The target is an NAD(P)H oxidoreductase from Staphylococcus. Its binding site is formed mostly by loops, with contributions from helices and strands, and presents aromatic and aliphatic side chains alongside polar groups.

Target sequence: MKPLIIITHPDINTSTVNQYWRDKLNQHTDQLDIHELYTTYPDANIDIDYEQKLLMEHDHIIFQFPFYWYSYPPLLKQYFDQVFTYGWAYGSEGNALKGKTFAAAVSVGAQAAQYAEDGPLGYTFETLISPFISTARFVGAQFGGYHTLYGALNPSQETLEENAQQYLQFIESLK

Starting minibinder, 64 residues: MTRAERRRQLWAQAQEELEKVLAASGDLTRRITASEALAIVDKVASDPEDAEDVTIFLSPHTII

Folding the sequences together gives this model.
Amino acid sequence: MKPLIIITHPDINTSTVNQYWRDKLNQHTDQLDIHELYTTYPDANIDIDYEQKLLMEHDHIIFQFPFYWYSYPPLLKQYFDQVFTYGWAYGSEGNALKGKTFAAAVSVGAQAAQYAEDGPLGYTFETLISPFISTARFVGAQFGGYHTLYGALNPSQETLEENAQQYLQFIESLK
Amino acid sequence: MTRAERRRQLWAQAQEELEKVLAASGDLTRRITASEALAIVDKVASDPEDAEDVTIFLSPHTII
Repeated sequence: MKPLIIITHPDINTSTVNQYWRDKLNQHTDQLDIHELYTTYPDANIDIDYEQKLLMEHDHIIFQFPFYWYSYPPLLKQYFDQVFTYGWAYGSEGNALKGKTFAAAVSVGAQAAQYAEDGPLGYTFETLISPFISTARFVGAQFGGYHTLYGALNPSQETLEENAQQYLQFIESLK
Repeated sequence: MTRAERRRQLWAQAQEELEKVLAASGDLTRRITASEALAIVDKVASDPEDAEDVTIFLSPHTII
């Protein structure tokens, strides 16, 4: 099955990193599927049945988002709250997501050094995304890791291109 | 001055500049662009260490 990239960005057309990533992924739609939540649901009315069916059709789901307030934009939280229903995603009959791989692709404003254990925040980046990791594990999925671009305010064009190639390699490595 | 005290000073200055940018646009709830954020960094930060601290403050307020 093709990987599914779920992009959750409220302002993607003004995002240097997330727009660059999306444009790169669009060159590979013979090998992956792209789903943009804010574009699909501009009024935040999520079609739960559609989203559940879409998830069932893929073994590898990559959630792409900007790192806002050490988390993801609110529509992705709403997606988890509303799509991951009892008796479908969890509970004794809730087996729909078991055995799948969830991964994250995250644009990060600060530099990587800020997320050292002894850095100013006091936590590594992986620790700060542990709610995402726990969400994956609770529904019986595996966490496949994460891809990042640190210093997202002003990446060079060379950094953008190298990082986008690494993102494609990361997606391929999940298979 | 400790690094923590310097960071608090930088964040206060960055907040003041952020408020000016938001007020000029008439939308106090929006995120600012990366270009607007870099302009604030250039105005407030004296060196690369300051710039990193200002960027930490601005990141949740900036489209990334």

All structures here are computed, and every effect on binding is judged from a model's assessment of the predicted interface, not from measurement. The starting design, which is the initial running best, meets the target through its second and third helices, the loop before helix 2, and its C-terminal tail.

The first candidate carries R31L, which replaces a binder loop arginine lying against the target's Y68. It is expected to be a weaker binder. The complex can no longer be modelled with confidence, so new contacts cannot be assigned, but leucine may lack the reach or charge that suits arginine to an aromatic ring.

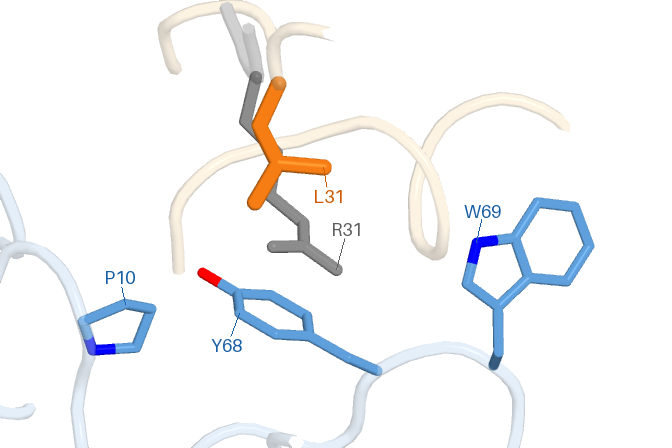
R31L near the target's P10, Y68 and W69, with the old side chain in gray, the new one in orange and target residues in blue. These views use one predicted model apiece and draw its polar contacts as dashes; only those that persist from model to model count as bonds in the text.

In helix 2, L38S changes a leucine that touches the target's N154. The ranking is essentially unchanged, and leucine stays. Serine makes no lasting contact, while the binder's I64 gains the target's L153 and its E52 loses a hydrogen bond to the target's Q114. The N154 contact appears to contribute little.

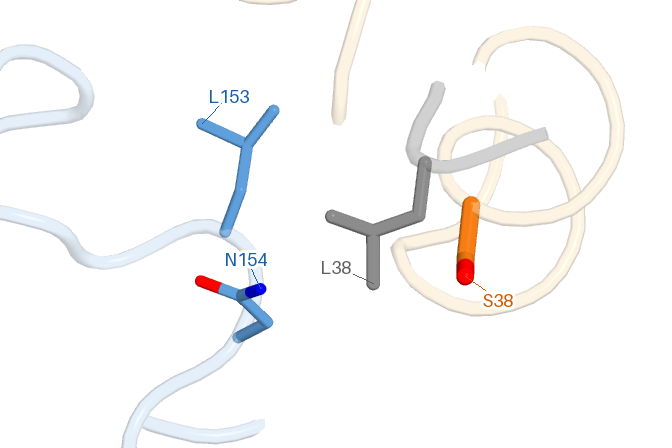
L38S beside the target's L153 and N154.

I64P alters the binder's terminal residue, whose backbone hydrogen-bonds to the target's S15, N18, Y68 and S107 and which nestles among P66, Y68, V108, G109 and A152. The result is a predicted loss, with no reliable placement of the binder. Proline constrains the backbone and lacks an amide hydrogen, either of which could disturb this network.

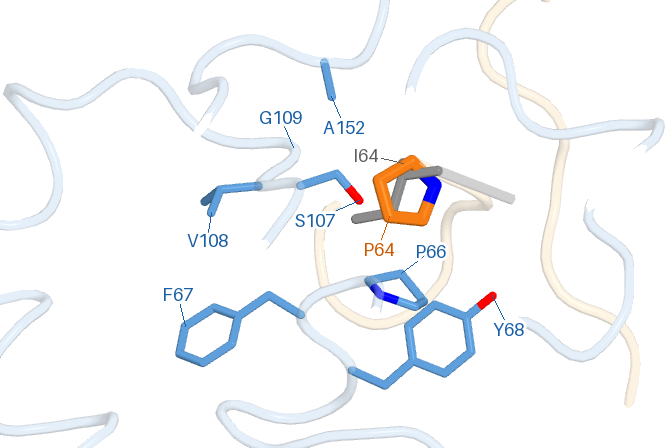
I64P among target residues including P66, Y68, V108 and A152.

R31V puts valine in place of the loop arginine that rests on the target's Y68. This candidate ranks lower than the running best. Its bound arrangement is again uncertain, which suggests that a short aliphatic group cannot stand in for arginine.

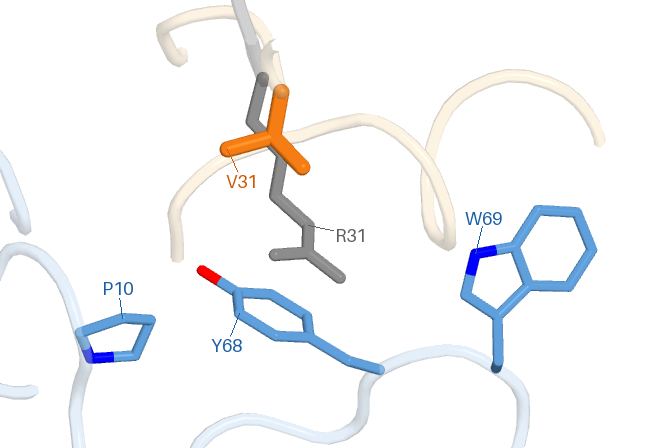
R31V near the target's P10, Y68 and W69.

In helix 3, I56F replaces an isoleucine that touches only the target's Q114. It brings a predicted gain and becomes the running best. Phenylalanine reaches the target's A110, P120 and L121 as well as Q114, although the binder's E52 loses its hydrogen bond to Q114. The longer side chain probably covers a largely nonpolar patch that isoleucine leaves open.

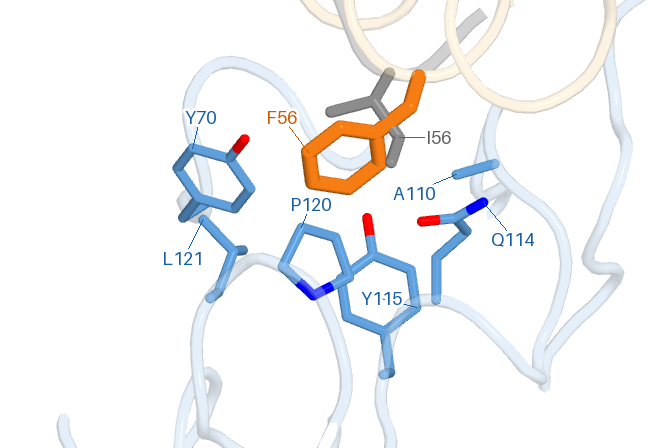
I56F with target residues including A110, Q114, P120 and L121.

Further along that helix, H61F changes a histidine that only grazes the target's W69. The candidate ranks higher, and the mutation is carried forward. Phenylalanine settles against W69, plausibly because a nonpolar ring suits the indole surface. Elsewhere, the binder's R7 and W11 meet the target's P120 and its D53 hydrogen-bonds to Q114, while its I63 leaves the target's D11 and S15.

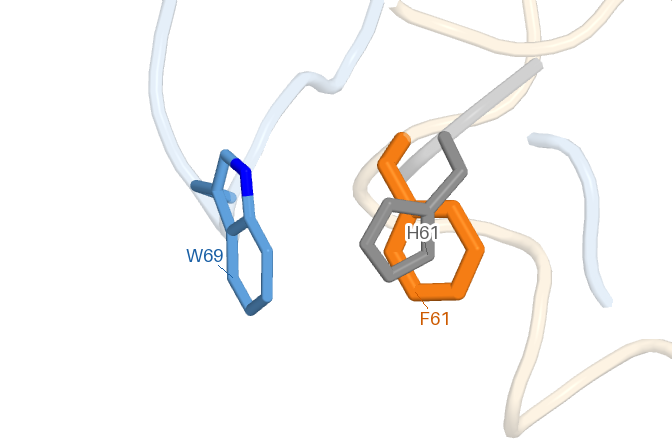
H61F beside the target's W69.

R31V is next applied to the design containing I56F/H61F, where the arginine still lies against the target's Y68. The predicted loss is large. Valine has no persistent target contact, and the binder's I64 loses a backbone hydrogen bond to the target's H9 while gaining contact with S107. A cation–aromatic interaction between arginine and Y68 would be consistent with both the leucine and valine results.

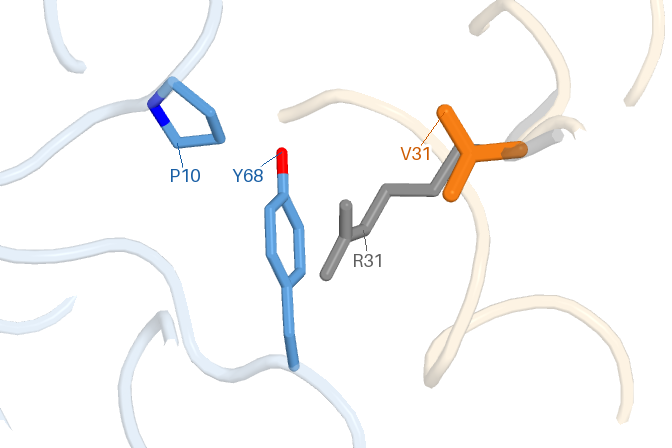
R31V near the target's P10 and Y68.

S59A removes a helix 3 hydroxyl that hydrogen-bonds to the target backbone at G109 and A110. Predicted binding is about the same, so serine is retained. Alanine still touches G109 but forms neither bond, suggesting that these bonds do little more than repay the cost of displacing water.

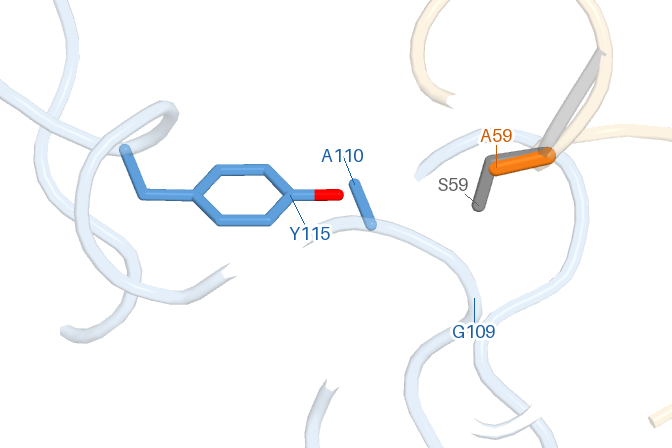
S59A with the target's G109, A110 and Y115.

I64W enlarges the terminal isoleucine, which sits among the target's P66, Y68, V108, G109 and A152. This candidate is expected to bind more weakly. Tryptophan contacts G109, A152 and L153, and the backbone keeps its bonds to S15 and N18 but loses those to H9, Y68 and S107. The binder's A34, T55 and T62 also leave the target's L153, although V41 and I63 gain contacts. The indole seems too bulky for the space isoleucine occupies.

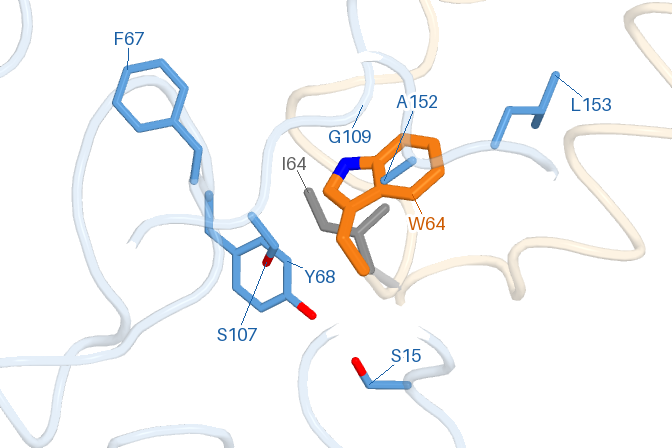
I64W among target residues including Y68, G109, A152 and L153.

F56I restores isoleucine where phenylalanine now touches the target's A110, Q114, Y115, P120 and L121. The reversion ranks lower. Only Q114 and P120 remain in contact, and the binder's W11, D53 and I64 also lose interactions, supporting the inference that coverage of this patch matters.

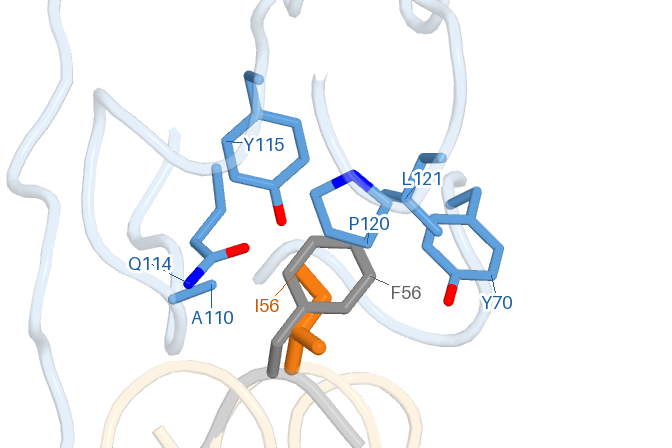
F56I with target residues including A110, Q114, Y115, P120 and L121.

L38V shortens the helix 2 leucine, which at this stage meets the target's L153 and N154. A predicted loss follows. Valine keeps only N154, while the binder's I64 gains contact with the target's S107. Since serine is tolerated in the earlier background, lost contact alone is an incomplete explanation; valine's β-branching may also suit the helix poorly.

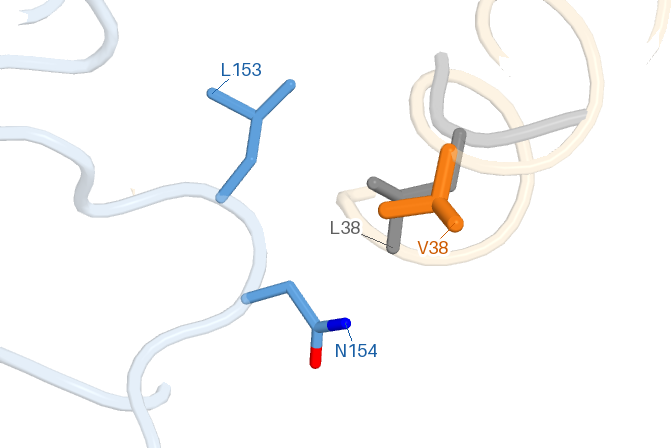
L38V beside the target's L153 and N154.

F61L exchanges the ring resting on the target's W69 for an aliphatic group. The candidate is expected to be a weaker binder. Leucine still touches W69, but the binder's P60 loses its backbone bond to W69 and its contact with Y70, and I64 loses its bond to the target's H9. Phenylalanine may seat this end of the helix better than either leucine or the more polar histidine.

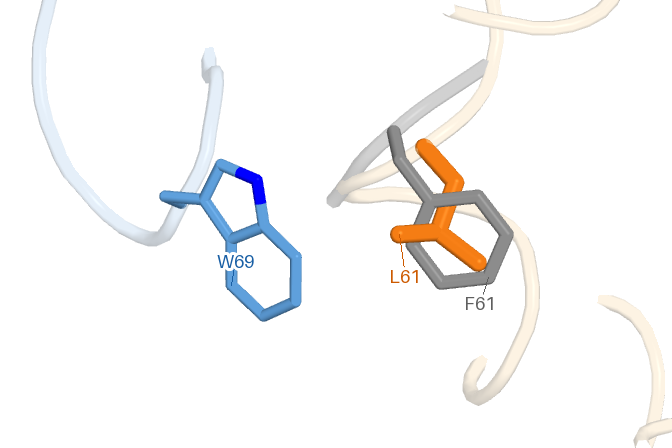
F61L beside the target's W69.

P60N replaces a helix 3 proline that touches the target's W69 and Y70 and shares a backbone hydrogen bond with W69. It ranks higher and joins I56F/H61F in the running best. Asparagine stays against W69 and hydrogen-bonds to its backbone and to Y70, probably satisfying polar groups that a proline side chain cannot. In the binder's tail, T62 gains a backbone bond to the target's Y68, and I63 regains D11 and S15. The binder's E52 loses contact with the target's Q111, and S59 its bond to G109.

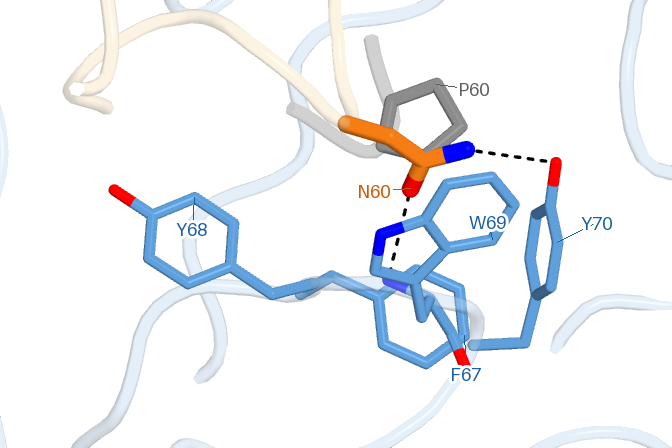
P60N with the target's F67, Y68, W69 and Y70.

T55V swaps a hydroxyl for a methyl group on a helix 3 residue adjoining the target's L153. The ranking hardly moves, and threonine is kept. Valine makes the same contact, so shape appears to matter more here than polarity.

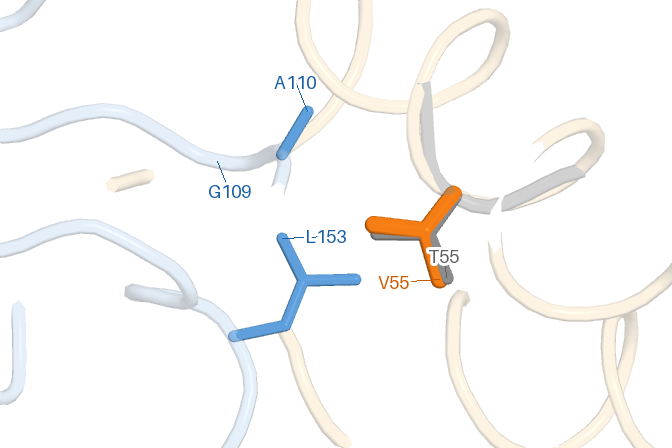
T55V near the target's G109, A110 and L153.

In the tail, I63T changes an isoleucine lying along the target's D11, T14 and S15. The outcome is a predicted loss. Threonine touches and hydrogen-bonds to T14, and the tail forms new backbone bonds to the target's T16, V17 and N18. However, the binder's I64 trades contact with G109 for S107, and its A34 leaves the target's L153. The added bonds may come at the price of a shifted tail and less nonpolar burial.

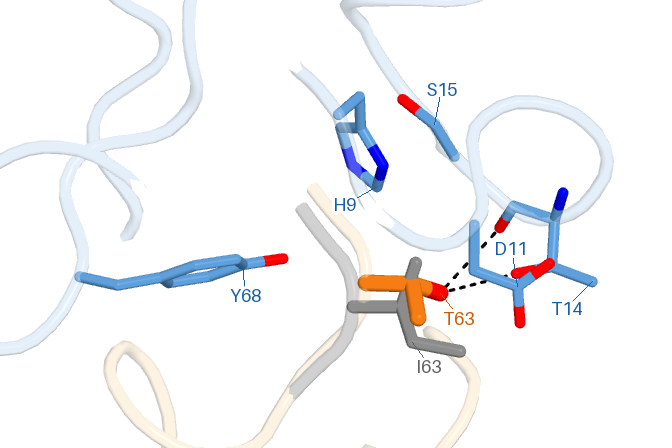
I63T with target residues including D11, T14 and S15.

S35E introduces a negative charge at a helix 2 position with no consistent target contact. Predicted binding is much the same, and the mutation is not adopted. Glutamate also finds no partner on the target, which probably explains the indifference.

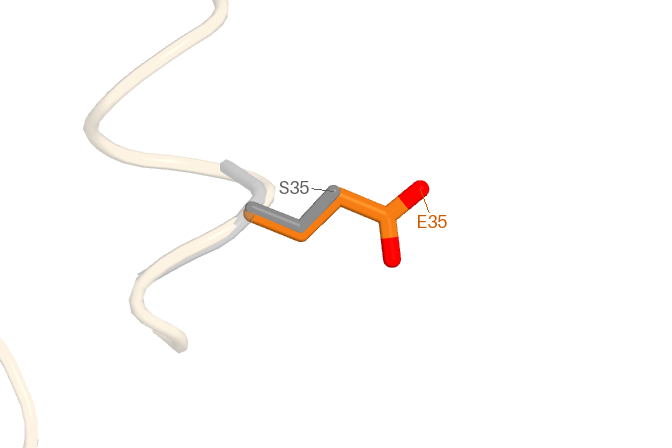
S35E, with no target residue close enough to be drawn.

F56L replaces the phenylalanine that now spans the target's Y70, A110, Q114, Y115, P120 and L121. The candidate ranks about level with the running best, which keeps phenylalanine. Leucine retains all but the tyrosines, and the binder's W11 loses contact with P120. Aromaticity therefore seems unnecessary here: leucine, branching further from the backbone than isoleucine, may reach enough of the same patch.

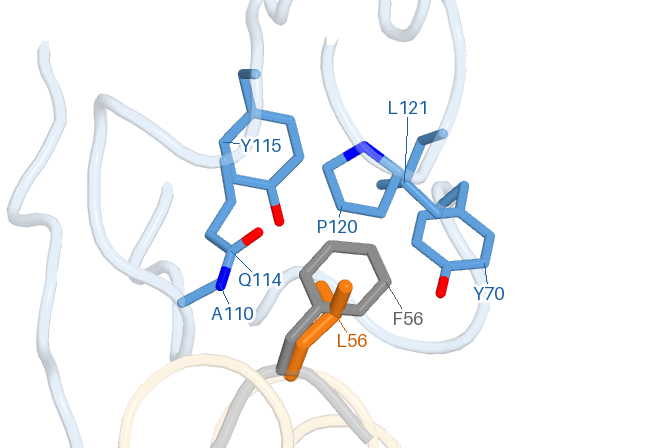
F56L with the target's Y70, A110, Q114, Y115, P120 and L121.

The best design overall carries I56F/P60N/H61F. It ranks far higher than the starting design, and its interface is predicted with confidence.

Final sequence: MTRAERRRQLWAQAQEELEKVLAASGDLTRRITASEALAIVDKVASDPEDAEDVTFFLSNFTII

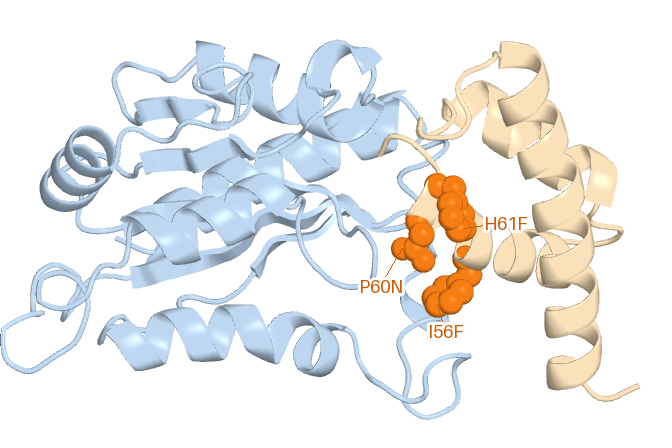
The final complex, with the target in pale blue, the binder in pale orange and side chains that differ from the start as orange spheres.

For this target, the predictions favor an interface carried by binder position 31, helix 3 and the tail. Position 31 is best served by arginine against the target's Y68. In helix 3, the preferred residues are phenylalanine or leucine at 56 to cover the target's A110, Q114, P120 and L121, asparagine at 60 to hydrogen-bond with W69 and Y70, and phenylalanine at 61 against W69. In the tail, isoleucine is favored at both 63 and 64, with the terminal backbone free to form its hydrogen bonds. Positions 35, 55 and 59 tolerate the mutations tried, and 38 tolerates serine in the starting background. The predictions argue against leucine or valine at 31, valine at 38, isoleucine at 56, histidine or leucine at 61, and proline or tryptophan at 64, and against threonine at 63 despite its additional hydrogen bonds.